The target was the Na+-translocating membrane potential-generating system MpsC domain-containing protein.

Target sequence: MYANKTKEEQVQLENRINIYTMYSLIDRASKKMRGVTASIVEQDLTITIFFDSELTEEEKEEMECAHTEVISDLYQEFVGMYLNLSVVPNSTSIYDQKGNLGWFYLRKEY

Starting nanobody, numbered sequentially along the chain: QVQLVESGGGMVQPGGSLRLSCAASGFDFSKHAMHWVRRAPGKGPEWVSTILRSGTRTYYADSVKGRFTISRDNAKNTLYLQMNSLKPEDTALYYCAKFYVNYGGSEPPKNYWGQGTQVTVSS

Folding the sequences together gives this model.
């Protein structure tokens, strides 16, 4: 799996993860969304999405749609594919919560 | 305390049908997407299908589209997989799964699986 890939293959997979994740969020990234990051640990992928306020039930379902689109694109690469939806008020920094694949998206904060 | 119990597997000839069930407990079933995953002999796990919490959106691996139908009954906390036109390559241990989604807690990531139900397709 990931650990058995060459460095070039790892970078290509990391780029695919970024692309597929952000593609899944087209027309789903509301004003509440503060950031998108991801981590690979062993054979598991975790996508973390930060929001500045609680999601409605409809918004949660949109995030589940996005998650399932990522699963359908990457299921041959990972055993676990996790989604972490984190609500962090604007007064609290999220910068120390960057995953090991970096930020895919960060909202401009004023 | 999450528990997932699959049933309905068995032996069937090619072209046959089976209906799998998964009884869920220990969590609010109606608030989570649910998945079917299979493991063929000597192979790693393969995602098969997903159904969102309301049952209105469903997703399938290319290998099963048009033959398998995922459904759920939130009142009974039960997930289903109707498998039609079965092929020998569908032979696998089938698992019901709840993938990790965290809505603001600090719980470590954990997926949940049942013990699986065996489907064997052979002539």
């Amino acid at each position: 799996m990931y650990a058995n890939k060459t460095k070039e293959e790892q970078v290509q997979l990391e780029n695919r993860i970024n692309i597929y994740t952000m593609y899944s969020l087209i027309d789903r990234a509301s004003k509440k969304m503060r950031g998108v990051t991801a981590s690979i640990v062993e054979q598991d992928l975790t996508i973390t999405i930060f929001f500045d306020s609680e999601l409605t039930e409809e918004e949660k379902e949109e995030m589940e749609c996005a998650h399932t689109e990522v699963i359908s694109d990457l299921y041959q690469e990972f055993v676990g594919m996790y989604l972490n939806l984190s609500v962090v008020p604007n007064s609290t920094s999220i910068y120390d919560q960057k995953g090991n694949l970096g930020w895919f998206y960060l909202r401009k904060e004023y | 305390q999450v528990q997932l119990v699959e049933s309905g597997g068995g032996m069937v000839q090619p072209g046959g049908s089976l209906r799998l069930s998964c009884a869920a407990s220990g969590f609010d079933f109606s608030k989570h997407a649910m998945h079917w995953v299979r493991r063929a002999p000597g192979k790693g796990p393969e995602w098969v299908s997903t159904i969102l919490r309301s049952g209105t959106r469903t997703y399938y691996a290319d290998s099963v589209k048009g033959r398998f139908t995922i459904s759920r009954d939130n009142a009974k906390n039960t997930l289903y997989l109707q498998m039609n036109s079965l092929k020998p390559e569908d032979t696998a241990l089938y698992y019901c799964a709840k993938f990790y989604v965290n809505y603001g807690g600090s719980e470590p990531p954990k997926n949940y699986w049942g013990q699986g139900t065996q489907v064997t397709v052979s002539s």

All structures were computed rather than measured, so every effect on binding is a prediction.

## Variant 1: N102T

With N102T in CDR3, predicted affinity matched that of the template (the best design so far, here the starting nanobody). Asparagine had formed backbone hydrogen bonds with target L83 and L85 and a further bond with N84. Threonine kept those to N84 and L85, suggesting that the bond to L83 was dispensable.

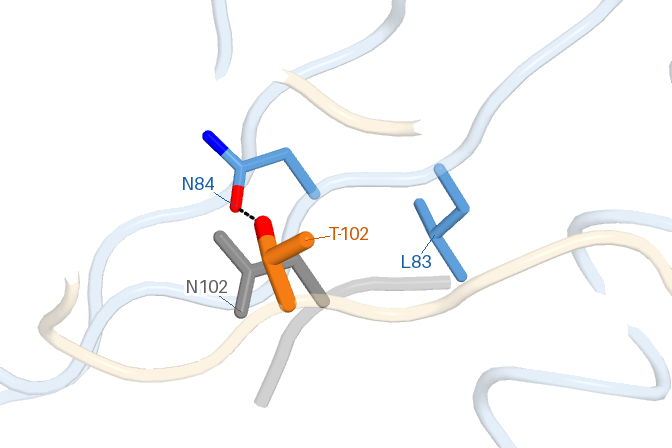
N102T beside target L83 and N84, with the old side chain gray, the new one orange and target residues blue. Here and below, any dashes link polar atoms that lie close in one sampled model; some don't hold up in repeat predictions, and the text doesn't count them.

## Variant 2: T56K

The CDR2 mutant T56K was expected to bind much as the template did. Neither threonine nor lysine made a lasting contact, so the added positive charge apparently found no partner on the target.

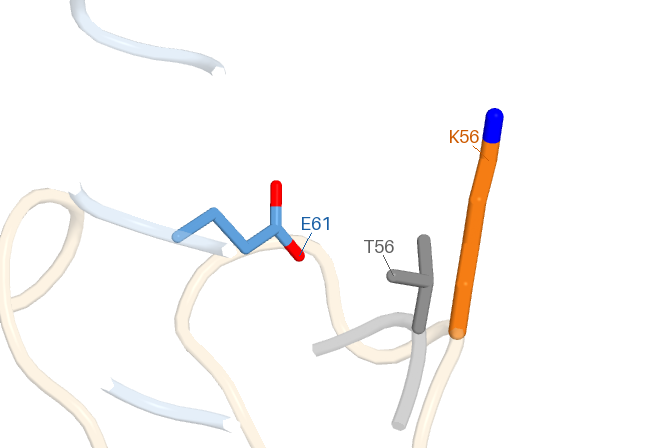
T56K, with target E61.

## Variant 3: R53L

Introduced into CDR2, R53L had little effect on modelled binding. Arginine's salt bridges with target E57 and E64 gave way to leucine packing against E64. Exposed salt bridges often contribute little once the cost of displacing water is paid, which may explain the even exchange.

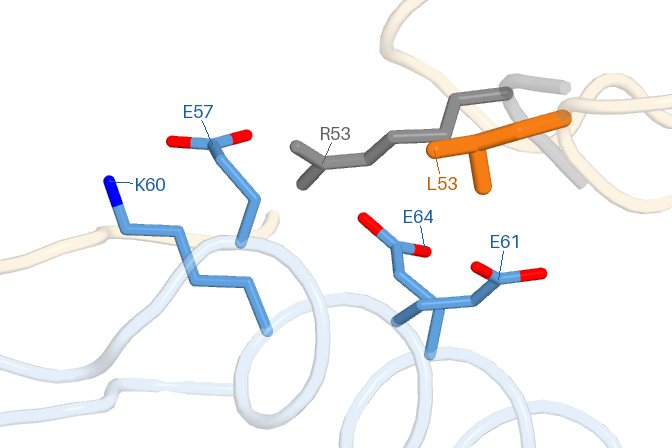
R53L, with target E57, K60, E61 and E64.

## Variant 4: N102P

With N102P, the binder was predicted to hold the target about as firmly as the template. Proline, which lacks a backbone amide hydrogen, lost the hydrogen bonds to target L83 and N84 but still lay against N84 and bonded to L85. Binder Y103 meanwhile traded its bond with target E64 for bonds to E54 and L55, perhaps compensating.

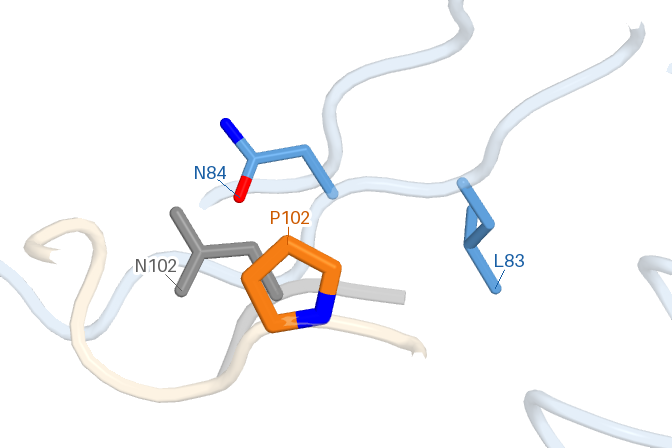
N102P, with target L83 and N84.

## Variant 5: Y103A

The CDR3 variant Y103A was computed to associate about as readily as the template. Tyrosine had rested on target K60 and L85 and hydrogen-bonded to E64. Alanine made only a backbone bond with L85, and binder N102 lost its bond to target N84. The aromatic ring thus seemed inessential.

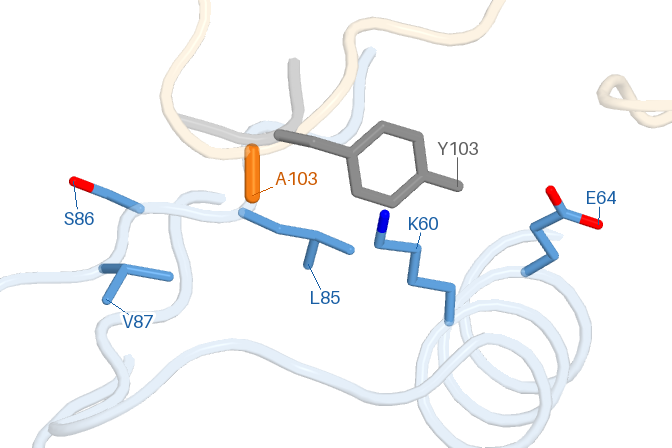
Y103A, with target K60, E64, L85, S86 and V87.

## Variant 6: T56N

When the binder was modified by T56N, its predicted affinity held steady. Asparagine offered another polar group but, like threonine, formed no stable interaction with the target.

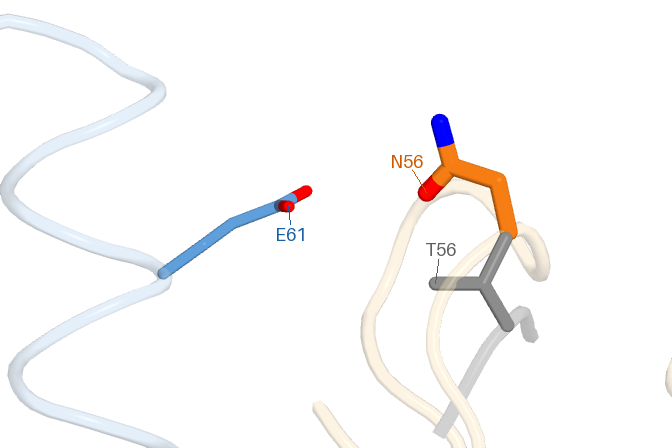
T56N, with target E61.

## Variant 7: T56G

T56G left computed affinity level with the template's. Neither residue engaged the target, and the loop appeared to tolerate both the loss of the side chain and glycine's greater flexibility.

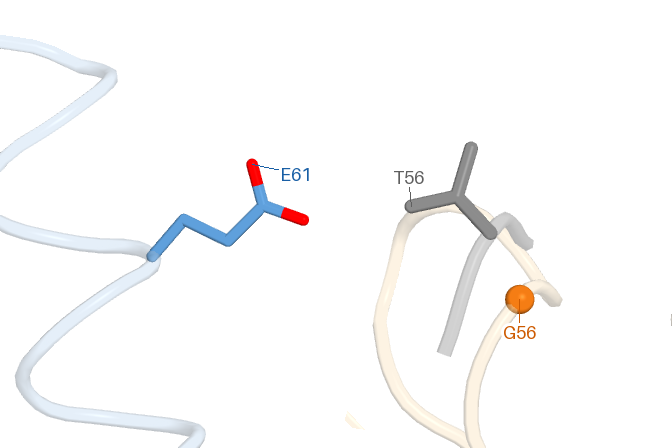
T56G, with target E61.

## Variant 8: Y100F

The CDR3 mutant Y100F was expected to bind about as well as the template. Tyrosine had packed against target Y82 and formed a backbone hydrogen bond with L83, whereas phenylalanine only grazed L83. The contacts did not explain why this loss was tolerated.

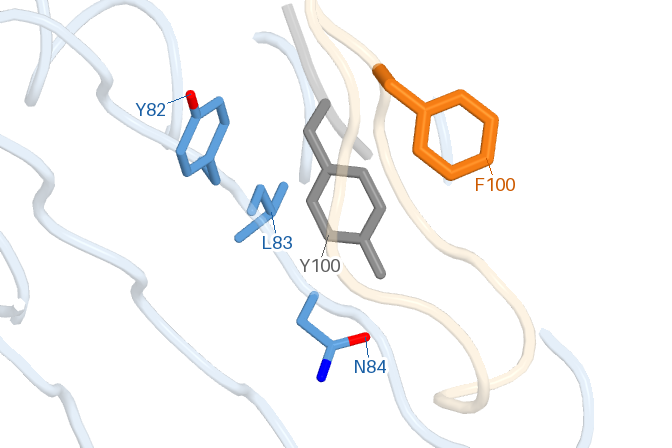
Y100F, with target Y82, L83 and N84.

## Variant 9: Y103M

Introducing Y103M made no appreciable difference to predicted binding. Methionine preserved the packing against target K60 and L85 and leaned on E64 in place of the hydrogen bond, so a flexible nonpolar chain seemed an adequate substitute. Elsewhere, binder R57 gained a salt bridge with target E62.

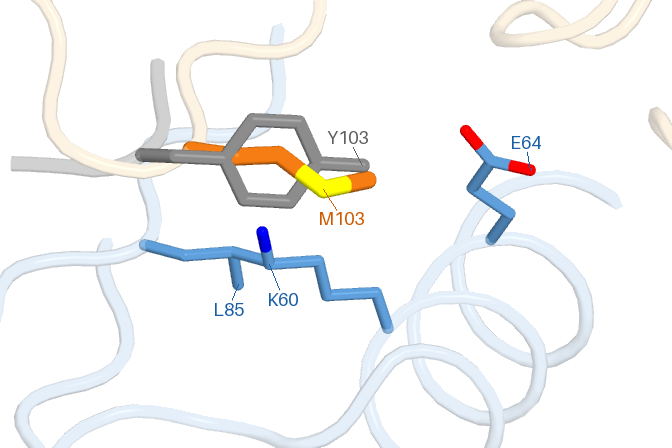
Y103M, with target K60, E64 and L85.

## Variant 10: T50L

With T50L in CDR2, the binder was predicted to hold the target less firmly than the template. Threonine had sat against T68 on the target helix, and the leucine variant could not be placed reliably on the target. The larger side chain may have crowded a close fit, although there were no dependable contacts to confirm this.

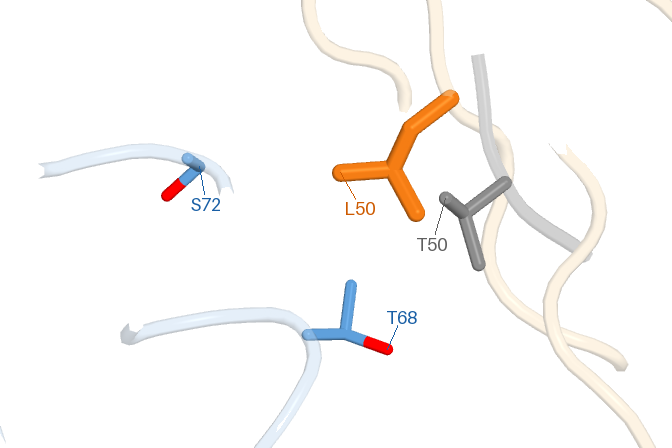
T50L, with target T68 and S72.

## Variant 11: S106T

The CDR3 variant S106T was modelled as associating about as readily as the template. Neither residue touched the target consistently, so the extra methyl group presumably had nothing to pack against.

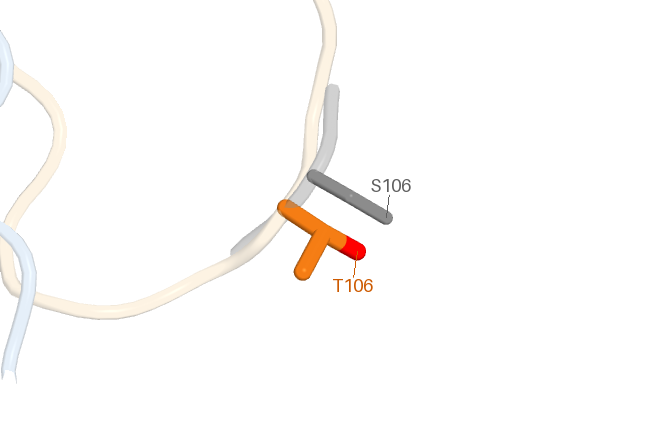
S106T, with no target residue close enough to be drawn.

## Variant 12: Y103K

On mutation of the binder by Y103K, predicted affinity fell below the template's. Tyrosine had contacted target K60, E64 and L85, but lysine yielded no trustworthy binding arrangement. Since alanine and methionine were tolerated, the likelier cause was a positive charge near target K60 and the nonpolar L85, rather than loss of the ring.

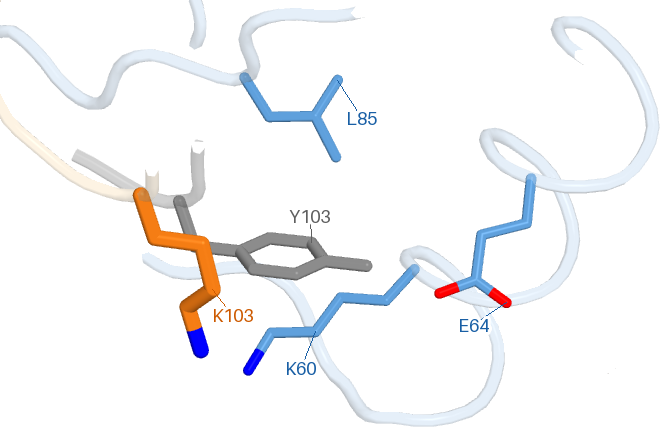
Y103K, with target K60, E64 and L85.

## Variant 13: T56H

With T56H, computed affinity was comparable to the template's. Histidine made no persistent target contact, just as threonine, lysine, asparagine and glycine had made none, suggesting that this position lay outside the working interface.

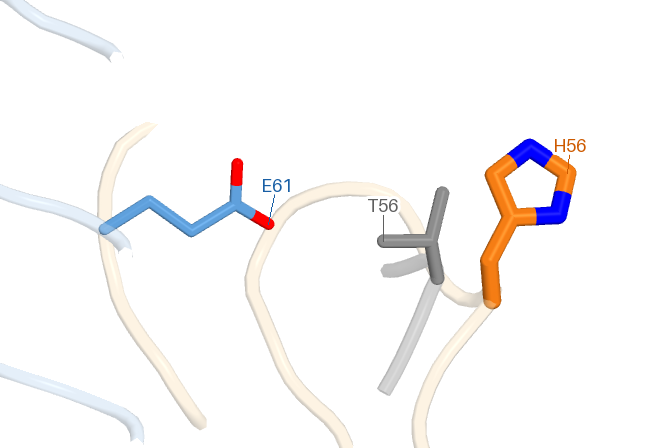
T56H, with target E61.

## Variant 14: F99W

The CDR3 mutant F99W was expected to bind about as avidly as the template. Phenylalanine had touched target I71, and the larger indole also reached H67 and M81. There was apparently room for more bulk, but wider contact brought no predicted advantage.

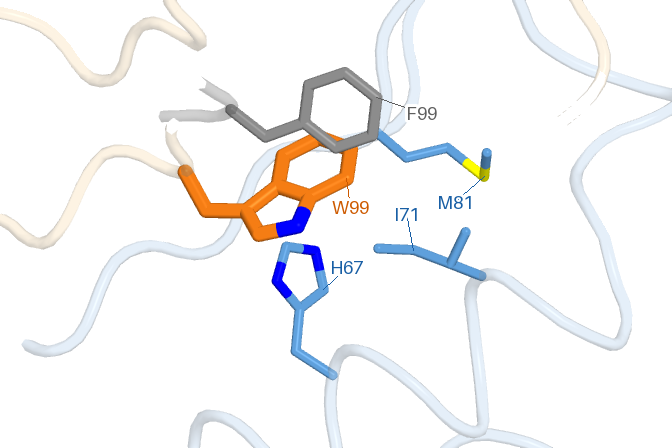
F99W, with target H67, I71 and M81.

## Variant 15: L52I

Introduced into CDR2, L52I greatly improved predicted binding over the template, which was still the starting nanobody. Leucine had packed against target C65, and isoleucine reached E61 as well. Binder R53 gained packing and a backbone hydrogen bond to target E64, and binder S54 a backbone bond to target E61. Branching closer to the backbone probably seated the loop better on the helix. This variant became the template.

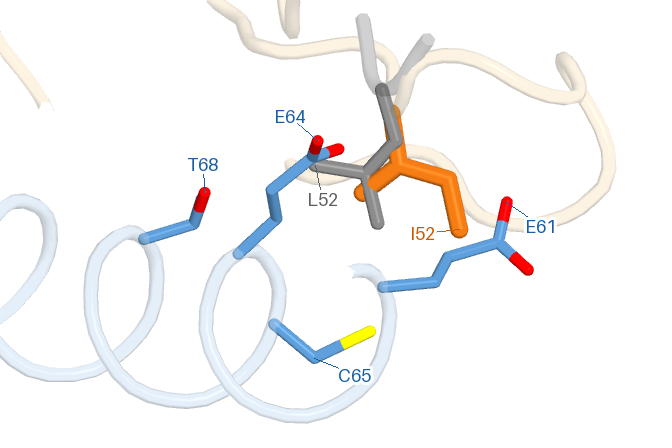
L52I, with target E61, E64, C65 and T68.

## Variant 16: K110R

With K110R in CDR3, the binder was predicted to hold the target about as firmly as the new template. Lysine had made no sustained contact, and arginine merely brushed target Y82, apparently too lightly to matter. The mutation was not retained.

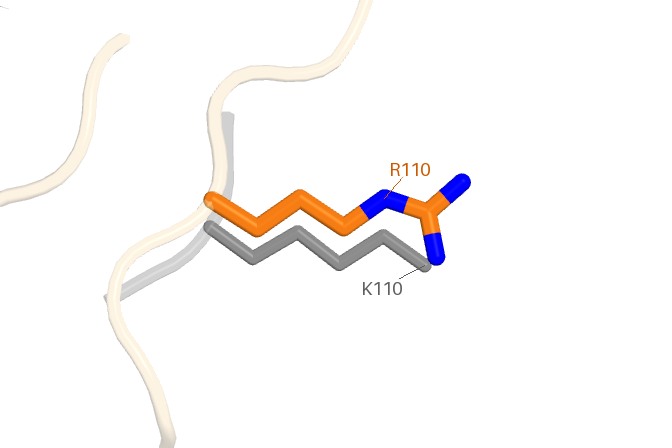
K110R, with no target residue close enough to be drawn.

## Variant 17: N111D

The CDR3 variant N111D was computed to associate far more readily than the template. Aspartate lay against target Y82, as asparagine had. In CDR2, I52 gained contact with target E64 and R53 with target K60, while S54 lost its backbone bond to target E61. Because the two side chains are similar in shape, the negative charge may have been responsible, though no salt bridge appeared to explain it. N111D joined L52I in the template.

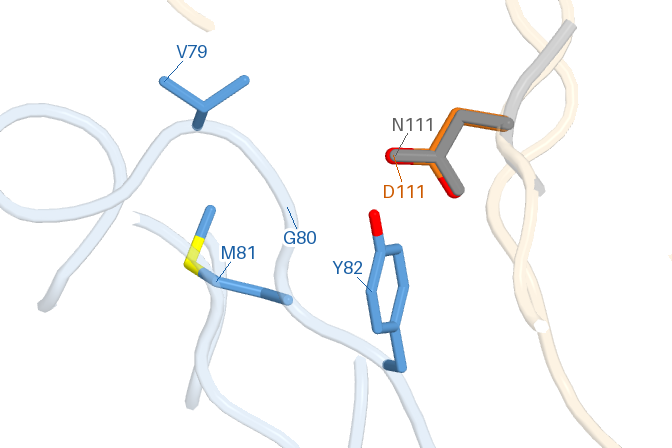
N111D, with target V79, G80, M81 and Y82.

## Variant 18: D111I

When the template was modified by D111I, its predicted affinity fell sharply. Isoleucine still touched target Y82, but the CDR2 changes that had accompanied aspartate were reversed, and binder Y103 lost its hydrogen bond to target E64. All three residues tried here contacted Y82, so aspartate's advantage may have lain in how it positioned the binder. D111 was kept.

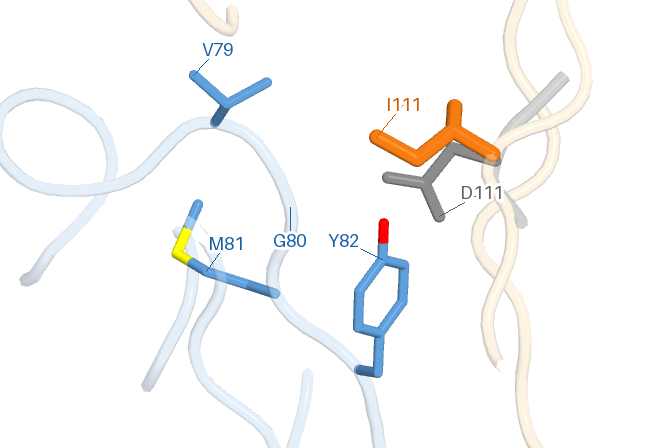
D111I, with target V79, G80, M81 and Y82.

## The resulting design

The best design carried L52I and N111D, had a confidently modelled interface, and was predicted to bind far better than the starting nanobody.

Final sequence: QVQLVESGGGMVQPGGSLRLSCAASGFDFSKHAMHWVRRAPGKGPEWVSTIIRSGTRTYYADSVKGRFTISRDNAKNTLYLQMNSLKPEDTALYYCAKFYVNYGGSEPPKDYWGQGTQVTVSS

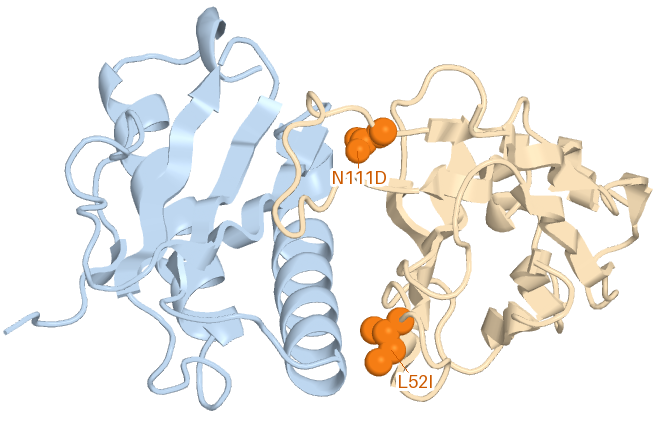
The final complex, with the target pale blue, the binder pale orange and the side chains changed by L52I and N111D as orange spheres.

The predictions favored a binder that engaged both the target's helix and its strand. On the helix, binder K31, R53 and S54 met the acidic E57, E61 and E64, although leucine could replace R53. Binder I52, T50, Y59, F99 and the framework residue W47 covered the helical face from E61 to Y75. Along the strand, binder Y100 and N102 paired with the backbone at target L83 and L85, binder V101 packed against those leucines, and binder Y100, P109 and D111 contacted target Y82.

The largest predicted gains came from subtle changes: a β-branched isoleucine at binder position 52 and a small, acidic aspartate at 111. Positions 99 and 100 accepted other aromatic residues, 102 accepted threonine or proline, and 103 accepted alanine or methionine, while mutations at 56, 106 and 110 offered nothing. The models favored keeping the compact threonine at 50 rather than leucine, and avoiding lysine at 103 and isoleucine at 111.